Shaping an antibody Fv against a Marinomonas gpW family protein

The target was a gpW family protein from Marinomonas, with this sequence: MTPQQKLEEAETALHELSLGKRVAKISRGGKNLEFTAANMSDLRRYINELKQQISGTQRRPMRVSQ

The site was a largely helical surface with adjoining loops, and the binder was an antibody Fv that began as follows: VH: QVQLVQSGAEVKKPGASVKVSCRASGYNIASNITHWVRQAPGQGLEWMGWSYPKRNKTNYTQKFQGRVTLTTDTSINTAYMELSRLRPDDTAVYYCARHDPYSEAANAMDPWGQGTLVTVSS VL: QSVLTQPPSASGSPGQSVTISCTGTSNAVVDIDFLSWYQHHPGKAPKLMIYEVSKRPSGVPDRFSGSKSGNTASLTVSGLQAEDEADYYCNSPADKGRWVFGGGTKLTVL

Binder residues carry H: for the heavy chain or L: for the light chain and are numbered sequentially along each. Unprefixed residues, such as H15 and L19, belong to the target. All structures and binding outcomes were computed, and none was checked by experiment.

In the starting model, the heavy chain covered the helix bearing E11, L14, H15, S18 and L19. The light chain reached G20, R22, A37 and M40.

The first variant combined R to F at position H:55, Y to R at H:102 and A to W at L:28. H:R55 had hydrogen-bonded to H15, H:Y102 had bonded to E11 and H15 while lying against E11 and L14, and L:A28 had grazed R22. Against the target, this form was predicted to perform worse than the starting design. No reliable pose emerged, so the loss could not be traced to any one mutation.

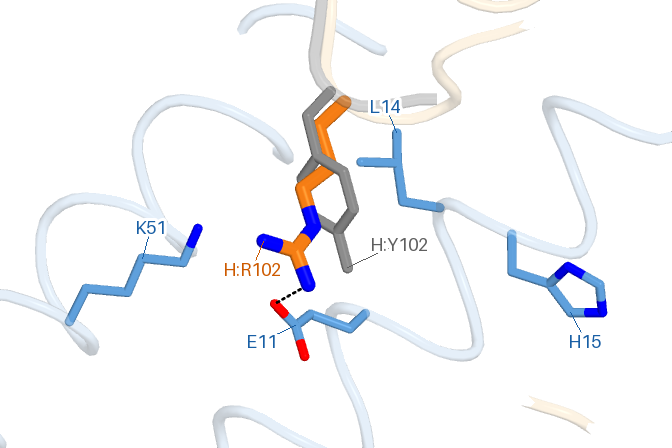
Y to R at H:102, with the old side chain gray, the new one orange, and target residues E11, L14, H15 and K51 blue. These views use one predicted model apiece and draw its polar contacts as dashes; the description keeps to bonds found in a majority of the models.

The next variant changed only Y to W at position H:102, replacing the tyrosine that touched E11, L14 and H15. Predicted binding went down relative to the starting design. The complex could not be placed with confidence. Tryptophan is larger and lacks the tyrosine hydroxyl, so it may have fitted poorly in these particular surroundings.

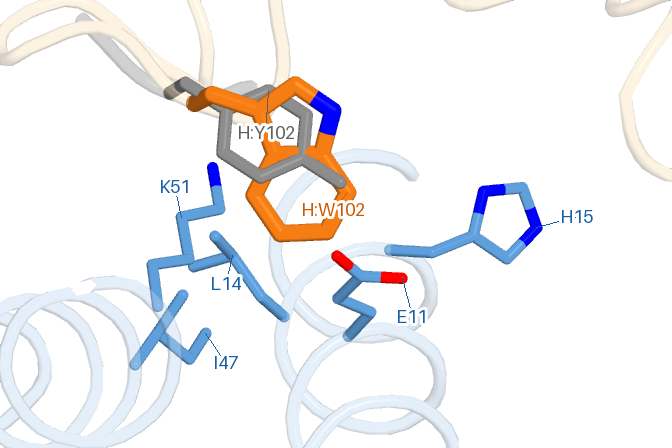
Y to W at H:102, with target residues E11, L14, H15, I47 and K51.

A to E at position L:28 altered the alanine that grazed R22. The model estimated that binding was essentially unchanged, and the starting design was retained. L:E28 hydrogen-bonded to R22 through its backbone, but its acidic side chain formed no salt bridge, which may explain why the charge added little.

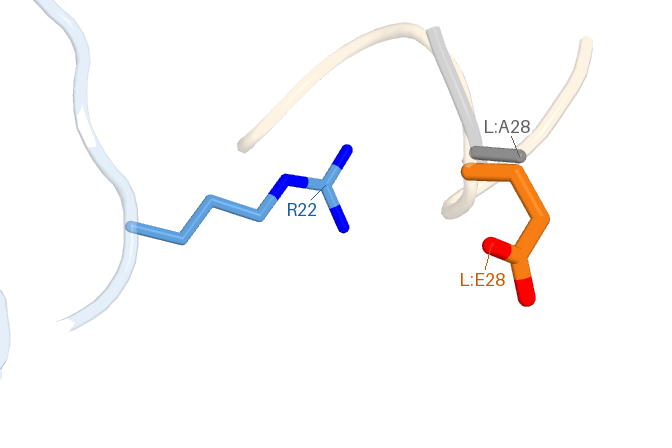
A to E at L:28, with target residue R22.

H to Q at position H:99 replaced a histidine that rested on S18 and hydrogen-bonded to its backbone. This form was predicted to outperform the starting design and became the best design so far. Glutamine kept the hydrogen bond, while H:I33 and H:P101 took over the packing against S18 and L:P93 lost contact with G20. A flexible amide probably preserved the polar link while letting its neighbors approach the helix.

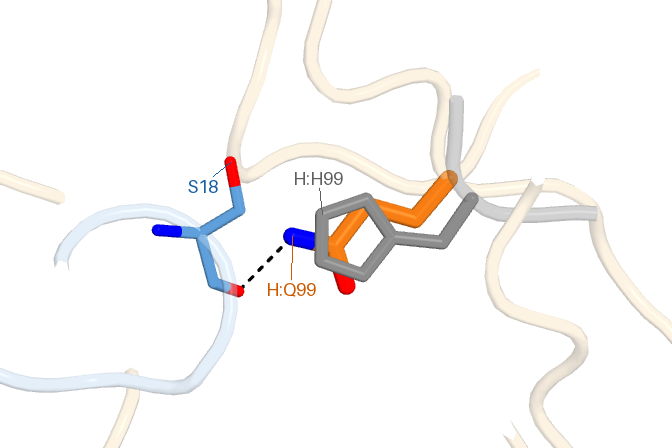
H to Q at H:99, with target residue S18.

With H:Q99 in place, Y to W at position H:102 was tried again. Here the tyrosine bonded to E11 and H15 and lay against L14. Predicted binding fell far below that of the best design so far. There was no dependable pose to inspect, but the glutamine evidently had not been enough to accommodate tryptophan.

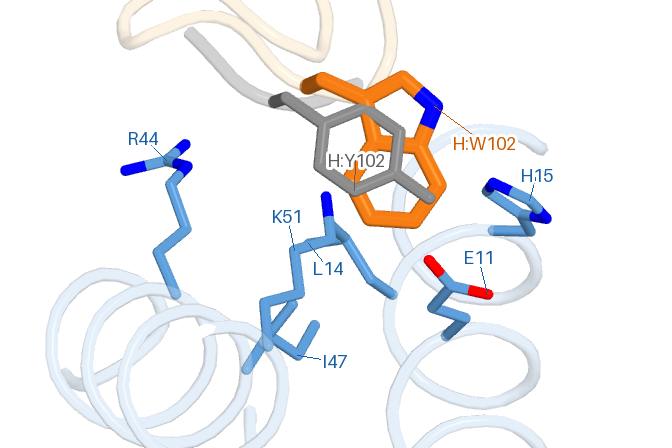
Y to W at H:102, with target residues E11, L14, H15, R44, I47 and K51.

The following variant joined I to N at position H:33, Y to W at H:102 and W to F at L:99. H:I33 had rested on S18 and L19, H:Y102 had touched E11, L14 and H15, and L:W99 had only brushed S18. The model estimated that the combination boosted binding, and all three mutations were carried forward.

The pose had shifted. H:N33 now hydrogen-bonded to H15, and L:F99 lay against L19. H:W102 nestled among L14, R44, I47 and N48, and its backbone and that of H:P101 bonded to R44. H:W50 gained contact with H15, while H:K54 left H15 for a salt bridge with E11. Perhaps asparagine replaced the tyrosine's bond to H15 and the smaller light-chain ring allowed the shift, giving tryptophan a place it had lacked alone. The gain could be assigned only to the three together.

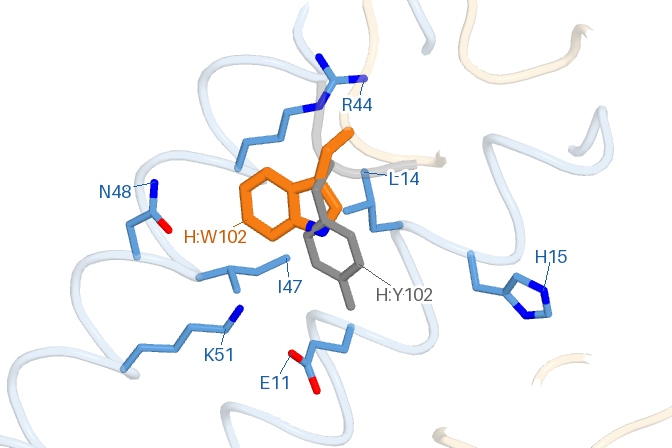
Y to W at H:102, with target residues E11, L14, H15, R44, I47, N48 and K51.

Y to Q at position H:52 replaced a ring that lay against H15. The glutamine form was predicted to perform far worse than the best design so far. H:Q52 contacted L19 instead, and although a few contacts appeared elsewhere, H:N33 and H:W50 both lost their hold on H15. The ring therefore seemed to organize several contacts around that histidine.

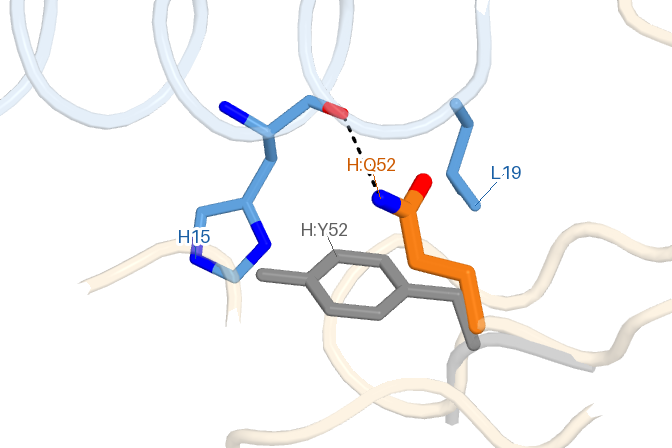
Y to Q at H:52, with the old binder laid onto the new pose and target residues H15 and L19 drawn.

Another variant combined Y to P at position H:52, R to A at H:55 and G to R at L:97. The tyrosine had packed against H15, whereas H:R55 and L:G97 had merely skimmed T12 and L19, respectively. Predicted binding dropped steeply, and no trustworthy pose was obtained. Losing the H:52 ring was a plausible cause, although proline's backbone constraint or the other mutations could have contributed.

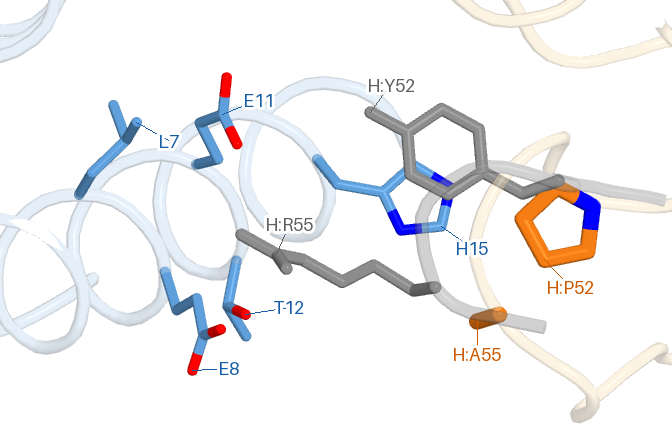
R to A at H:55 and Y to P at H:52, with the variant laid onto the earlier design's pose beside target residues L7, E8, E11, T12 and H15.

P to I at position H:101 changed a residue that lay against L14 and S18 and bonded to R44 through its backbone. The model estimated little change in binding, so proline stayed. Isoleucine made the same contacts, though H:W102 lost touch with N48. Either nonpolar side chain apparently filled this space adequately.

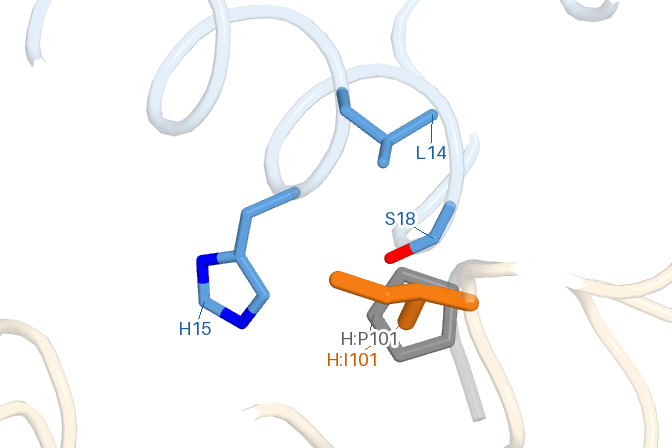
P to I at H:101, with target residues L14, H15 and S18.

N to H at position H:107 replaced an asparagine that scarcely reached S18. The histidine form was predicted to perform better and became the best design so far. H:H107 packed against S18 and hydrogen-bonded to the backbone of L17. Its larger polar ring probably spanned a gap that asparagine had left open.

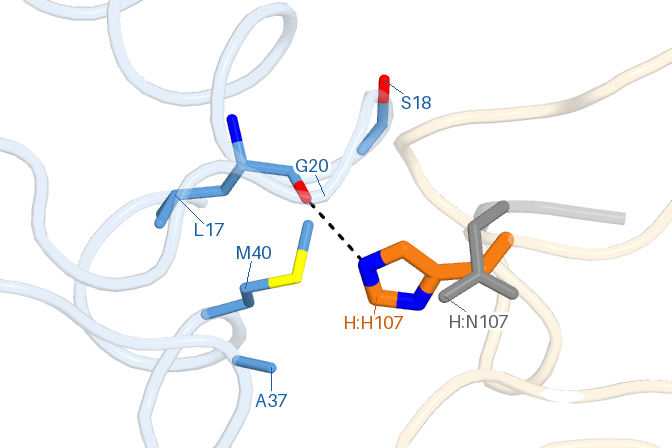
N to H at H:107, with target residues L17, S18, G20, A37 and M40.

R to H at position H:55 exchanged the arginine that skimmed T12. Predicted binding stayed flat, and arginine was retained. Histidine settled against E11 and T12, but this extra contact apparently contributed little.

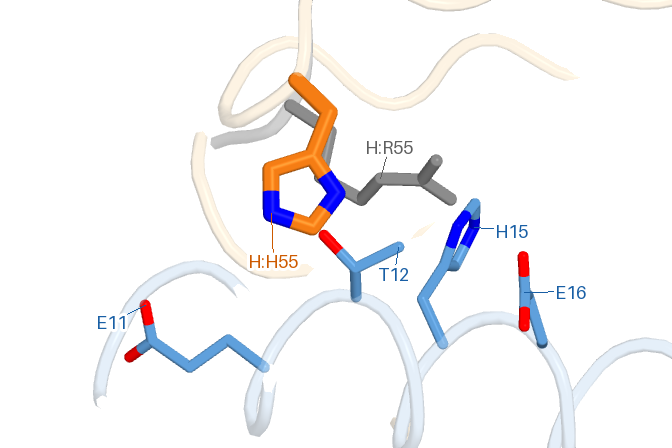
R to H at H:55, with target residues E11, T12, H15 and E16.

The next variant carried Y to F at position H:52, D to K at L:33 and F to S at L:99. H:Y52 had rested on H15, L:D33 had formed a salt bridge with R22, and L:F99 had touched L19. The model estimated about the same binding, and the set was not adopted. Phenylalanine kept the H15 contact, suggesting that the ring mattered more than its hydroxyl. Neither new light-chain residue held a steady contact, and L:F34 lost G20. The contacts did not explain why these losses cost so little.

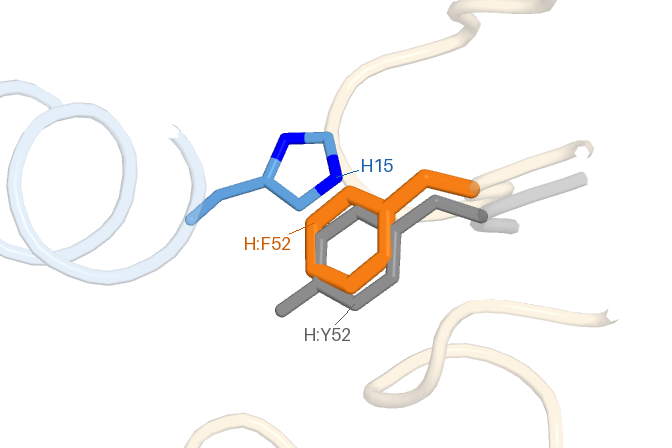
Y to F at H:52, with target residue H15.

W to Q at position H:102 removed the large ring lying among L14, R44, I47 and N48. This form was predicted to perform on a par with the best design so far, which kept its tryptophan. Glutamine preserved the L14 contact and the backbone bond to R44, while H:P101 gained contact with H15. In the shifted pose, the broad tryptophan surface thus appeared dispensable.

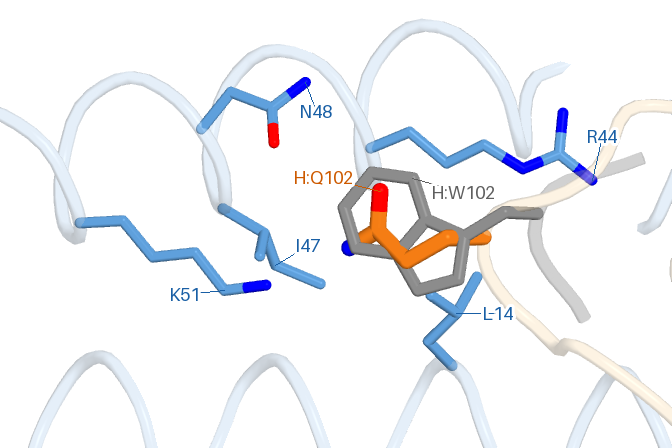
W to Q at H:102, with target residues L14, R44, I47, N48 and K51.

K to R at position H:54 was then combined with D to N at L:31 and G to R at L:97. H:K54 had paired with E11 while sitting near the like-charged K51, L:D31 had paired with R22, and L:G97 had brushed L19. Predicted binding held level, and none of the three was kept. H:R54 maintained the E11 salt bridge. L:R97 packed against E16 and L19 and formed a salt bridge with E16, but approached the positive K21. L:N31 still touched R22, though both salt bridges to it disappeared. Gains and losses may have cancelled.

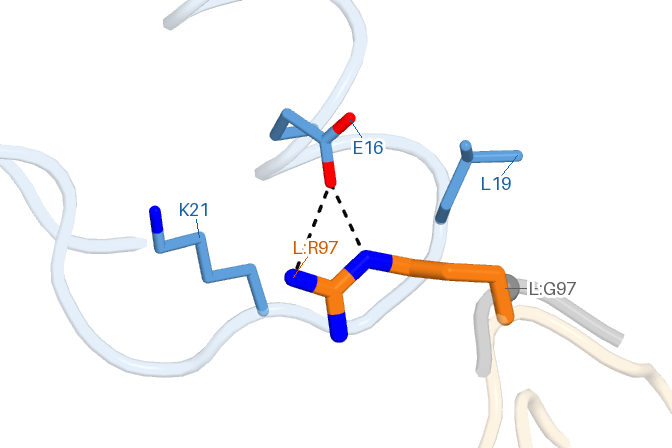
G to R at L:97, with target residues E16, L19 and K21.

I to Y at position L:32 changed a residue with no persistent target contact. The model estimated no appreciable change in binding, and isoleucine stayed. Tyrosine likewise made no lasting contact. The salt bridge from L:D33 to R22 was lost, again suggesting that it contributed little.

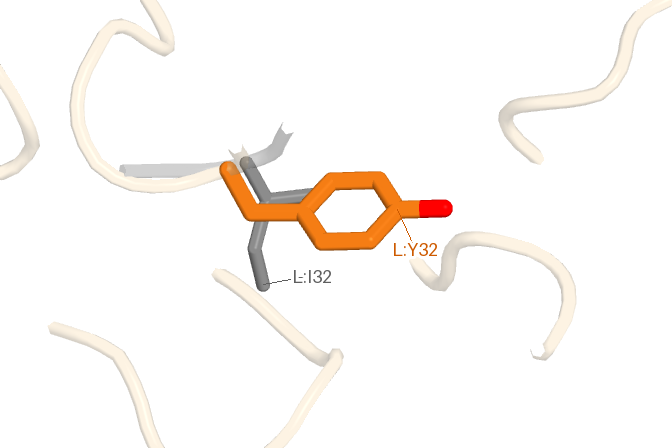
I to Y at L:32, with no target residue close enough to be drawn.

The best design overall carried I to N at H:33, H to Q at H:99, Y to W at H:102, N to H at H:107 and W to F at L:99. It had a confidently modelled interface and was predicted to bind far better than the start. Its sequence was: VH: QVQLVQSGAEVKKPGASVKVSCRASGYNIASNNTHWVRQAPGQGLEWMGWSYPKRNKTNYTQKFQGRVTLTTDTSINTAYMELSRLRPDDTAVYYCARQDPWSEAAHAMDPWGQGTLVTVSS VL: QSVLTQPPSASGSPGQSVTISCTGTSNAVVDIDFLSWYQHHPGKAPKLMIYEVSKRPSGVPDRFSGSKSGNTASLTVSGLQAEDEADYYCNSPADKGRFVFGGGTKLTVL

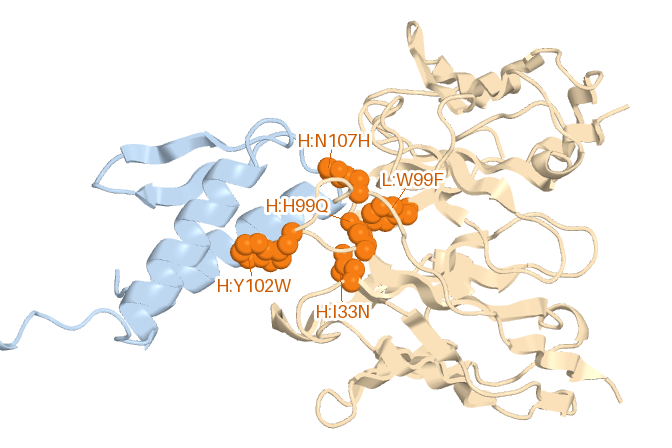
The whole final complex, with the target pale blue, the binder pale orange and the side chains that differ from the start as orange spheres.

Taken together, the predictions favored a binder that enclosed H15, with an aromatic ring at H:52 supported by H:W50 and a hydrogen bond from H:N33. They also favored polar side chains that reached the target backbone at S18 and L17, namely glutamine at H:99 and histidine at H:107, each of which helped as a single mutation. Proline or isoleucine served at H:101 and, in the shifted pose, tryptophan or glutamine at H:102, with both positions covering L14 and offering their backbones to R44. A positive side chain at H:54 paired with E11, while the light-chain contacts around L19 and R22 tolerated more change. The predictions argued against removing the aromatic ring at H:52, and against replacing H:Y102 with a bulky residue without the accompanying changes at H:33 and L:99.